# An antibody Fv against a bacterial HEPN domain-containing protein

Target, a HEPN domain-containing protein (residues unprefixed): MNRGLDWLGQARRDLAHAEHAARGGHFEWAAFAAHQAAEKAVKGLLLGLGGEGWGQSVLRLLEGLQERLDVPPALLDAARRLDRHHILARYPNGCPAGLPSEYCTERDAVEAIADARAIVEFCERAFPRP

Starting Fv (heavy chain H:, light chain L:, each numbered sequentially): VH: QVQLVQSGAEVKKPGSSVKVSCKASGGILKYIIIIWVRQAPGQGLEWMGRISLYKGTTNYAQKFQGRVTITADKSTTTAYMELSSLRSEDTAVYYCARDPFVVHLYYFLDWGQGTLVTVSS VL: DIQMTQSPSTLSASVGDRVTITCRASQSIDDGLAWYQQKPGKAPKLLIYKASSLQSGVPSRFSGSGSGTEFTLTISSLQPDDFATYYCQQGLSPPYTFGQGTKLEIK

Predicted starting complex, target first:
């Protein structure tokens, strides 16, 4: 139980980091941090429910929860977008020649942060109460 | 820790039905999935089906489709497994268990004590 | 249905021995394998999940390995409490089938 809450706390810190990086114009870092926030939030929820999940795909982690709770379709869409941003933002060779910043815009960062916030909030609402 | 307590042993005639209960307590129970497994004398373990407590959805092994019904009562956190048209080969210990939430993989962590069902004329 | 085949069916060993039990799947199950211990009159107890992950509270002398179609359970130094029947189980695809079991007996 406490470890799940620790993961949610870390997710909130990553979300704050994403917002700071976006204000600083570091859009690829913002998208990466947003993905990390969502991933940690879902893993935190899984720990709170007495389980665990593996890997970095937010989509696969949320799909694993669907057997137990109602995961809104919009969050699955958000996870798909975040998983795509994570690949592009993390690896400079996600494009043939350039740094990830050439392919990650302010709009991409804002969308990633909004997607991550929605997932974090869902995980916080679904987290079991004592 | 989640604890599962099952109803007591039963002796049944061929053609009848049996309903075994499995009450969950302790731990976090809202989203629990209860699964059913049986073990005939001298044989291995056989998965029968499962129910999500929150969603009420069920999945059954094809072998038991049409004969097994799994239900739950959320207010008492109790799952029920009913097996109909009993035959002598249905004699087994019936277990309920909880999966440990390893996403996309299914294992059986907390087990009930088992319920012996004997089908004889 | 994915068939799970254990070997050996019976294994005699002494306290302190290292023992290995093998489980083979009829098709790849990636790392989707669990191992259970069962004593007479008791429910199975989960030992290993995801092929090699040790369940909380299980002694470190138990270990699991393998992927795909071939898996092993190893007990590095048998203790008296370890004489029981052991089952493997695939958790990837329904029906979640079990091996026939391996009875570990005191020599």
């Amino acid at each position: 139980m406490n470890r799940g809450l620790d993961w949610l706390g870390q997710a909130r810190r990553d979300l704050a980091h994403a917002e700071h990086a976006a204000r600083g114009g570091h859009f690829e870092w913002a998208a990466f941090a947003a993905h990390q926030a969502a991933e940690k939030a879902v893993k935190g929820l899984l720990l709170g429910l007495g389980g665990e999940g593996w890997g970095q795909s937010v989509l696969r982690l949320l799909e694993g929860l669907q057997e137990r709770l109602d995961v809104p379709p919009a969050l699955l869409d958000a996870a798909r977008r975040l998983d795509r941003h994570h690949i592009l933002a993390r690896y400079p060779n996600g494009c043939p020649a350039g740094l990830p910043s050439e392919y990650c815009t302010e709009r991409d960062a804002v969308e990633a942060i909004a997607d991550a916030r929605a997932i974090v909030e869902f995980c916080e609402r679904a987290f079991p109460r004592p | 820790q989640v604890q599962l307590v099952q109803s007591g042993a039963e002796v049944k005639k061929p053609g009848s039905s049996v309903k075994v209960s499995c009450k969950a307590s302790g731990g976090i129970l809202k989203y629990i999935i209860i699964i059913w497994v049986r073990q005939a004398p001298g044989q291995g373990l056989e998965w029968m089906g499962r129910i999500s407590l929150y969603k009420g959805t069920t999945n059954y092994a094809q072998k038991f489709q049409g004969r097994v019904t799994i239900t739950a009562d959320k207010s008492t956190t109790t799952a029920y497994m009913e097996l109909s048209s009993l035959r002598s080969e249905d004699t087994a210990v019936y277990y309920c268990a909880r999966d440990p939430f390893v996403v996309h993989l299914y294992y059986f962590l907390d087990w009930g004590q088992g319920t012996l069902v004997t089908v004889s004329s | 249905d994915i068939q799970m085949t254990q070997s050996p069916s019976t294994l005699s060993a002494s306290v302190g021995d290292r023992v290995t039990i093998t489980c083979r799947a009829s098709q790849s199950i990636d790392d989707g394998l669990a191992w259970y211990q069962q004593k007479p009159g008791k429910a199975p107890k989960l030992l290993i999940y995801k092929a090699s992950s040790l369940q909380s509270g299980v002694p470190s002398r138990f270990s699991g390995s393998g992927s795909g179609t071939e898996f092993t359970l190893t007990i590095s130094s048998l203790q008296p409490d370890d004489f029981a029947t052991y089952y493997c189980q695939q958790g990837l695809s329904p029906p979640y089938t079990f091996g026939q079991g391996t009875k570990l007996e005191i020599k």

All structures here are predicted, and every binding outcome is computed from them rather than measured.

## The heavy-chain loops and the target surface

Design 1 makes the changes H:Y31Q and H:S52F. In CDR-H1, H:Y31 lies against L49, R68 and L69, and its backbone hydrogen-bonds to R68. In CDR-H2, H:S52 hydrogen-bonds to the backbone of E67. The variant is predicted to bind far less strongly than the starting Fv, which remains the baseline. No reliable binding mode emerges. Glutamine offers less nonpolar surface and phenylalanine cannot make serine's hydrogen bond, so either change could be responsible.

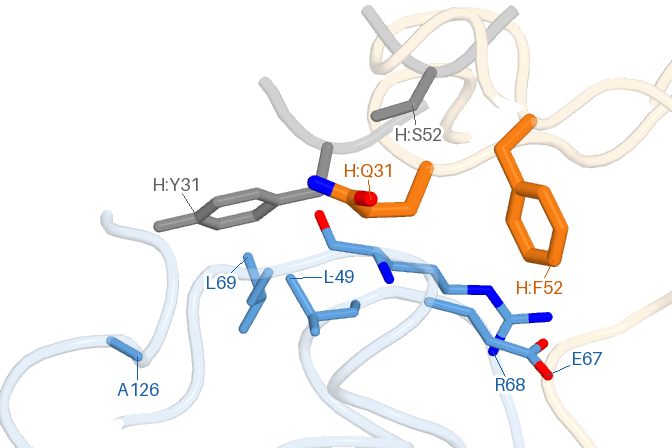
H:Y31Q and H:S52F near L49, E67, R68 and L69, with old side chains gray, new ones orange and target residues blue. Dashes in these pictures mark polar contacts in a single prediction; only those that persist from model to model count as bonds in the text.

Design 2 combines H:I28N and H:F108A. H:I28 in CDR-H1 rests on P128, while H:F108 in CDR-H3 has no lasting contact with the target. The variant is expected to gain affinity and becomes the baseline. H:N28 only grazes G48, L49 and P128, and H:A108 makes no steady contact either. A polar residue may suit the rim of the site, but the contacts do not explain the gain.

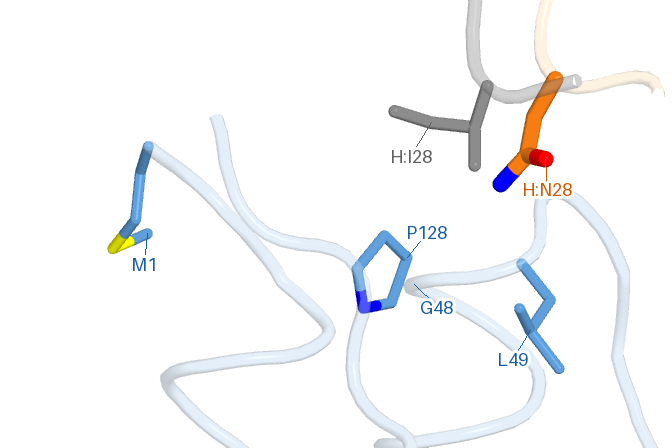
H:I28N beside G48, L49 and P128.

Design 3 introduces H:I33D and H:H104W. H:I33 in CDR-H1 leans on R68, and H:H104 in CDR-H3 sits against R60 and E63, hydrogen-bonding to the R60 backbone. Predicted binding after these changes: sharply reduced, so neither is kept. The Fv cannot be placed with confidence. Aspartate might seem a natural partner for R68, but it removes nonpolar packing and adds charge near H:D99, which already pairs with that arginine. Tryptophan may also be too bulky against the helix.

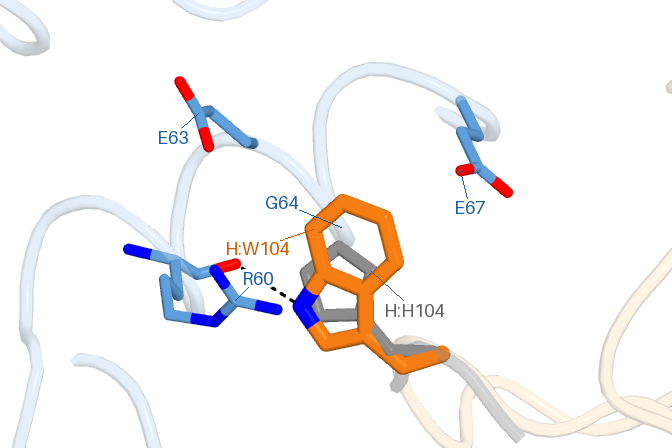
H:H104W beside R60, E63, G64 and E67.

Design 4 alters CDR-H3 with H:P100Q and H:V103D. H:P100 brushes G50, G51 and R68. H:V103 fits against L46, G53 and G64 and shares a backbone hydrogen bond with E52. Modelled affinity sinks far below the baseline, which stays in place. There is no dependable pose to inspect, though burying a carboxylate beside L46 is a plausible cost, as is losing proline's restraint on the loop.

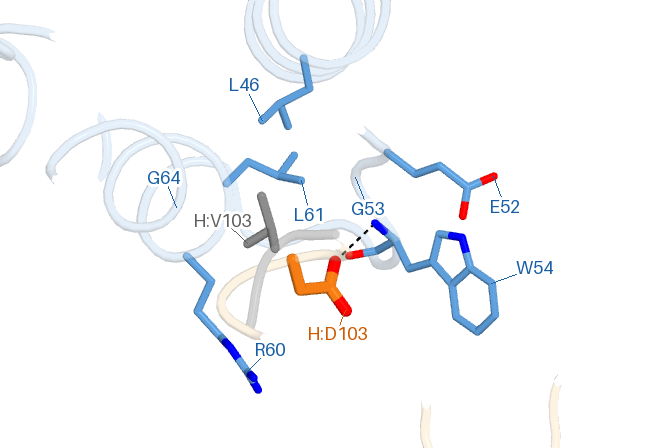
H:V103D among L46, E52, G53 and G64.

Design 5 pairs H:I33D with H:V103L, replacing the isoleucine on R68 and the valine that meets L46, G53 and G64. Computed binding is severely impaired, and both changes are dropped. The bound arrangement is again uncertain. Suspicion falls on H:I33D, which design 3 shares, but it is never tested alone, and leucine's longer reach could also crowd the valine's site.

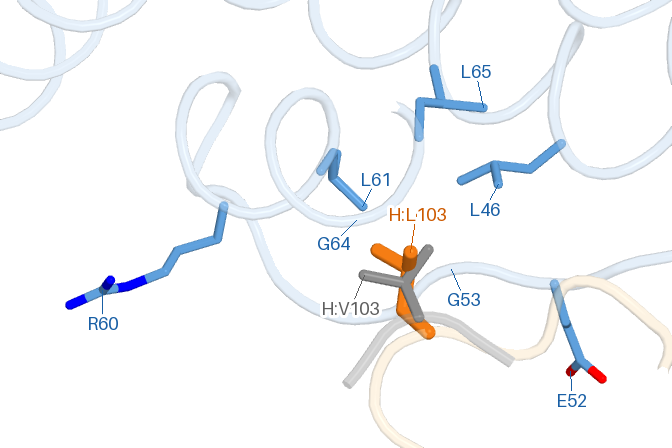
H:V103L among L46, G53, G64 and L65.

## Around E52 and the E67–L69 stretch

Design 6 carries H:Y54F and H:P100K. H:Y54 in CDR-H2 covers L69, and H:P100 has only glancing contact with G50, G51 and R68. This Fv is predicted to outbind the baseline and replaces it. H:F54 still covers L69, so the hydroxyl appears dispensable. H:K100 forms a salt bridge with E52, while H:D99 loses a backbone hydrogen bond to R68. The new charge pair is an attractive explanation, although the two changes are not separated.

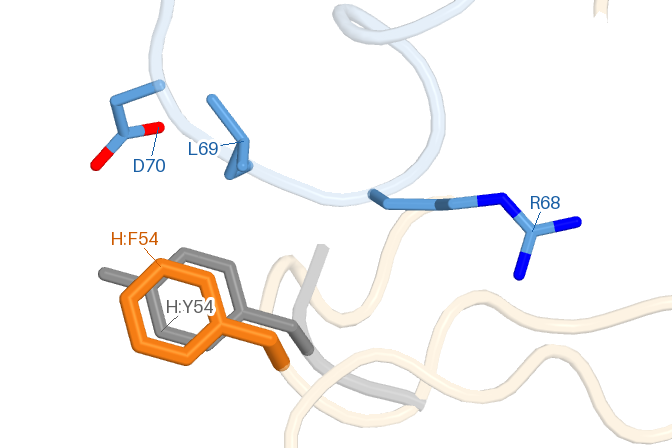
H:Y54F beside R68, L69 and D70.

Design 7 tests H:Y31M and H:V103I. The tyrosine lies across L49, R68 and L69, and the valine now touches L46 and G64. The variant is predicted to bind about as strongly as the baseline and is not carried forward. H:M31 keeps the tyrosine's partners, H:I103 adds G53, and both retain their backbone hydrogen bonds. Elsewhere, H:K55 gains a salt bridge with D70 as H:F54 leaves L69. Both sites seem to accept another nonpolar side chain, and isoleucine may fit because it shares valine's β-branched shape.

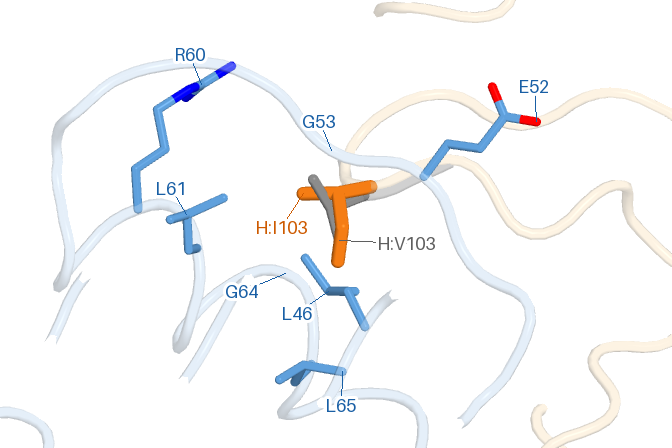
H:V103I among L46, E52, G53 and G64.

Design 8 makes H:S52K and H:H104Y. The serine hydrogen-bonds to the E67 backbone, while the histidine does so to the R60 backbone and lies along R60, E63 and G64. The variant is expected to lose much of its affinity, so the baseline stands. H:K52 keeps the hydrogen bond and adds packing and a salt bridge with E67. H:Y104 holds on to R60 and G64 but not E63. H:K55 picks up D70 yet stops packing against R68, and H:F54 comes off L69. Fitting lysine into a serine's space may displace CDR-H2, at a cost that new salt bridges do not repay.

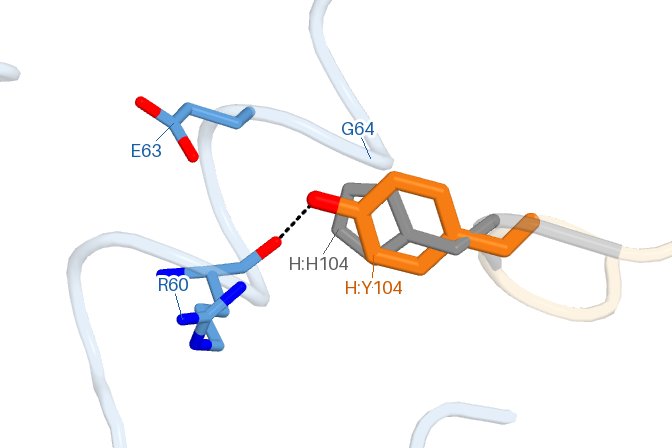
H:H104Y beside R60, E63 and G64.

Design 9 combines H:S52D with H:V102A. H:S52 bonds to the E67 backbone, and H:V102 in CDR-H3 rests against W54. Predicted binding after these changes: greatly reduced, and neither is retained. No convincing complex is found. Aspartate cannot donate serine's hydrogen bond and may be repelled by E67, while alanine would cover less of W54.

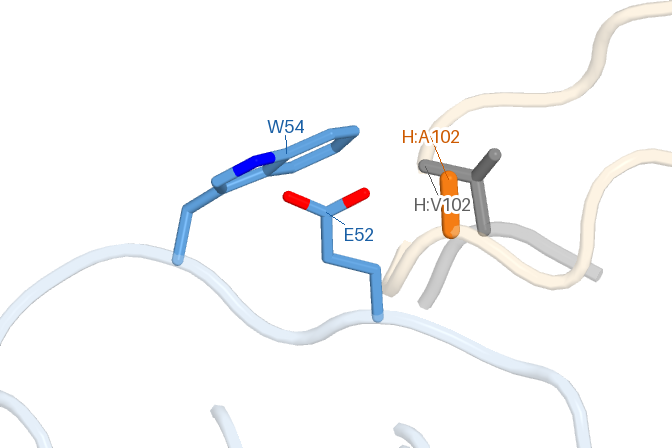
H:V102A beside E52 and W54.

## CDR-H3, its neighbouring loops and the light chain

Design 10 introduces H:Y106S and L:Y49G. H:Y106 in CDR-H3 lies against E67, and the framework residue L:Y49 both touches and hydrogen-bonds to E52. Modelled affinity stays roughly level with the baseline, which is kept. Neither small replacement holds a contact with the target, though H:V102 now reaches E52. The tyrosines may contribute little, or the new packing may offset their removal.

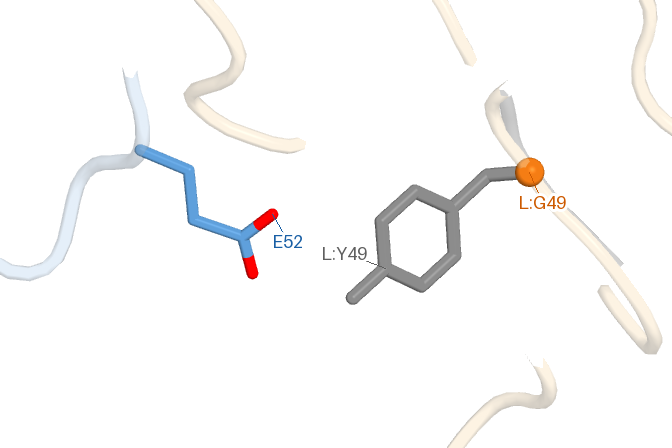
L:Y49G beside E52.

Design 11 tests H:Y106H and L:P94S. The tyrosine leans on E67, whereas L:P94 in CDR-L3 has no persistent target partner. Computed binding is improved, making this the new baseline. H:H106 hydrogen-bonds to E67, and L:S94 remains without a partner. A compact polar ring plausibly suits the glutamate, but an indirect effect of removing the proline cannot be excluded.

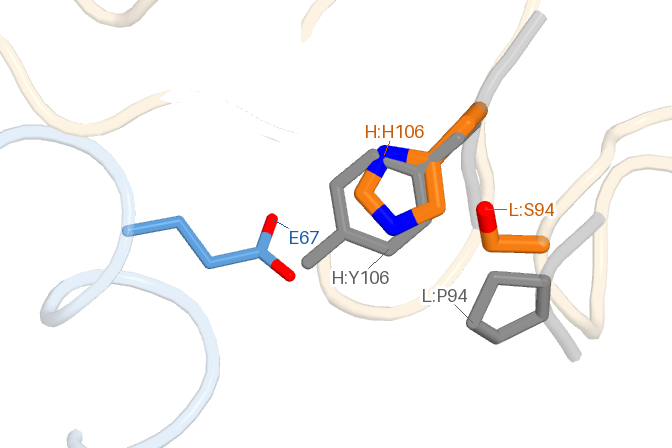
H:Y106H and L:P94S, shown with E67.

Design 12 carries H:Y31W and H:F101S. H:Y31 spans L49, R68 and L69. H:F101 in CDR-H3 nestles among L46, L49, G50, G51, L65 and R68, with its backbone bonded to that of E52. This Fv is predicted to underperform the baseline by a wide margin and is set aside. Its position on the target is unresolved. Serine probably leaves a leucine-lined hollow empty, and tryptophan may add crowding nearby.

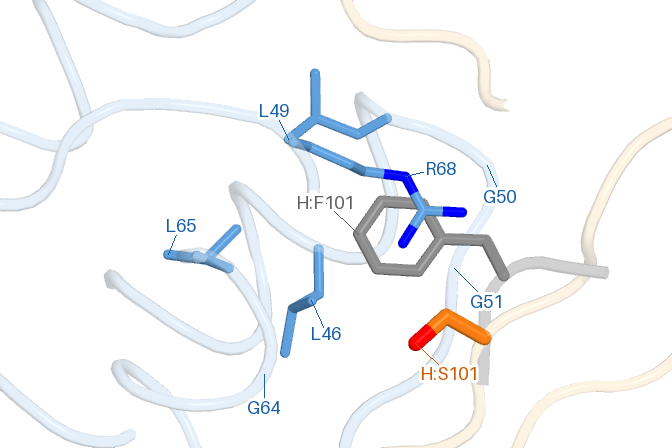
H:F101S among L46, L49, G50, G51, L65 and R68.

Design 13 makes H:L53I in CDR-H2 and L:S93K in CDR-L3. Neither original residue engages the target consistently. The variant is predicted to bind about as strongly, and the baseline is unchanged. The new side chains find no steady partner either, which probably explains why altered branching and added charge matter so little.

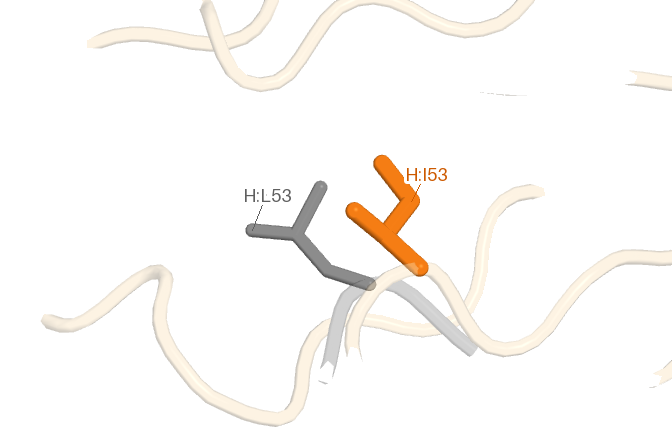
H:L53I, with no target residue near enough to be drawn.

Design 14 pairs H:I32Y with H:F101Y. H:I32 in CDR-H1 just skims R68, and H:F101 fills the hollow bounded by L46, L49 and L65. A large loss of affinity is expected, and the changes are discarded. H:Y32 makes no stable contact. H:Y101 keeps L46, R68 and the E52 backbone bond, and now meets G64 and hydrogen-bonds to its backbone, but gives up L49, G50, G51 and L65. H:V103 and H:H104 both lose G64, while H:N28 settles on P128. The added hydroxyl seems to shift the ring out of its nonpolar seat.

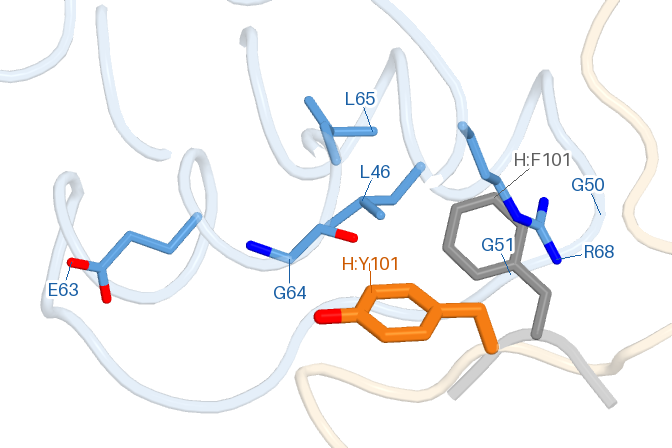
H:F101Y among L46, G51, G64, L65 and R68.

Design 15 combines H:Y31H with H:F101Y, changing the tyrosine over L49, R68 and L69 and the phenylalanine in the hollow. Modelled affinity falls far below the baseline, which is retained. H:H31 preserves the tyrosine's contacts and adds a hydrogen bond to the R68 backbone, and H:K55 pairs with D70. H:Y101, however, again loses L49, G50 and L65. That repeated loss points to the hydroxyl, although H:F101Y is never tested alone.

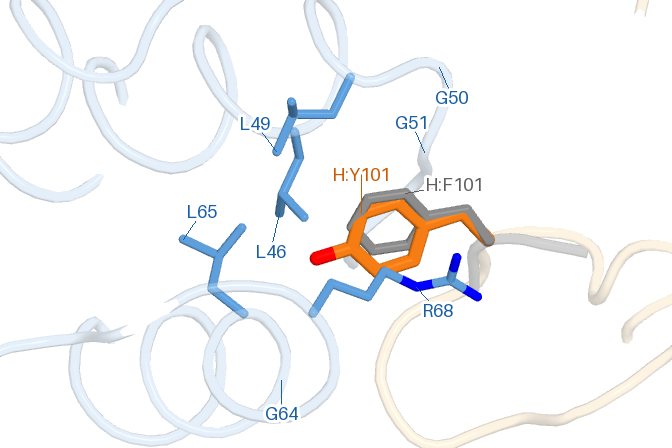
H:F101Y among L46, L49, G50, L65 and R68.

## The whole interface

The best overall is design 11, which carries H:I28N, H:Y54F, H:P100K, H:Y106H, H:F108A and L:P94S. It is predicted to bind far better than the starting Fv, with moderate confidence in the modelled interface.

Final Fv: VH: QVQLVQSGAEVKKPGSSVKVSCKASGGNLKYIIIIWVRQAPGQGLEWMGRISLFKGTTNYAQKFQGRVTITADKSTTTAYMELSSLRSEDTAVYYCARDKFVVHLHYALDWGQGTLVTVSS VL: DIQMTQSPSTLSASVGDRVTITCRASQSIDDGLAWYQQKPGKAPKLLIYKASSLQSGVPSRFSGSGSGTEFTLTISSLQPDDFATYYCQQGLSSPYTFGQGTKLEIK

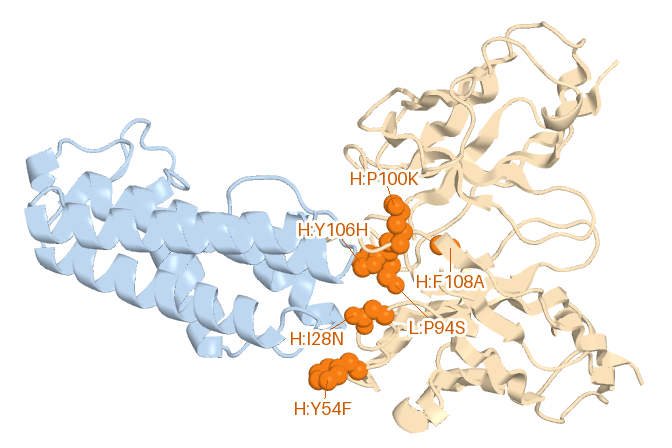
The final complex, with the target pale blue, the binder pale orange and side chains that differ from the start as orange spheres.

The predictions favor a nonpolar core on CDR-H3: phenylalanine at H:101 among L46, L49 and L65, and valine or isoleucine at H:103, each backbone bonded to E52. Alongside, H:V102 covers W54 and H:H104 follows the helix at R60. The R68–L69 surface suits tyrosine or methionine at H:31, isoleucine at H:33 and an aromatic ring at H:54.

Around this core, they favor matched polar partners: H:K100 for E52, H:D99 for R68, H:R50 and H:H106 for E67, H:K55 for the Q66 backbone, and a small hydrogen-bond donor, serine, at H:52.

Because the changes come in pairs, individual blame remains an inference. Still, the predictions argue against serine or tyrosine at H:101, aspartate at H:33 or H:103, bulky or charged residues at H:52, and larger rings at H:104. They favor new salt bridges and hydrogen bonds where the nonpolar packing survives.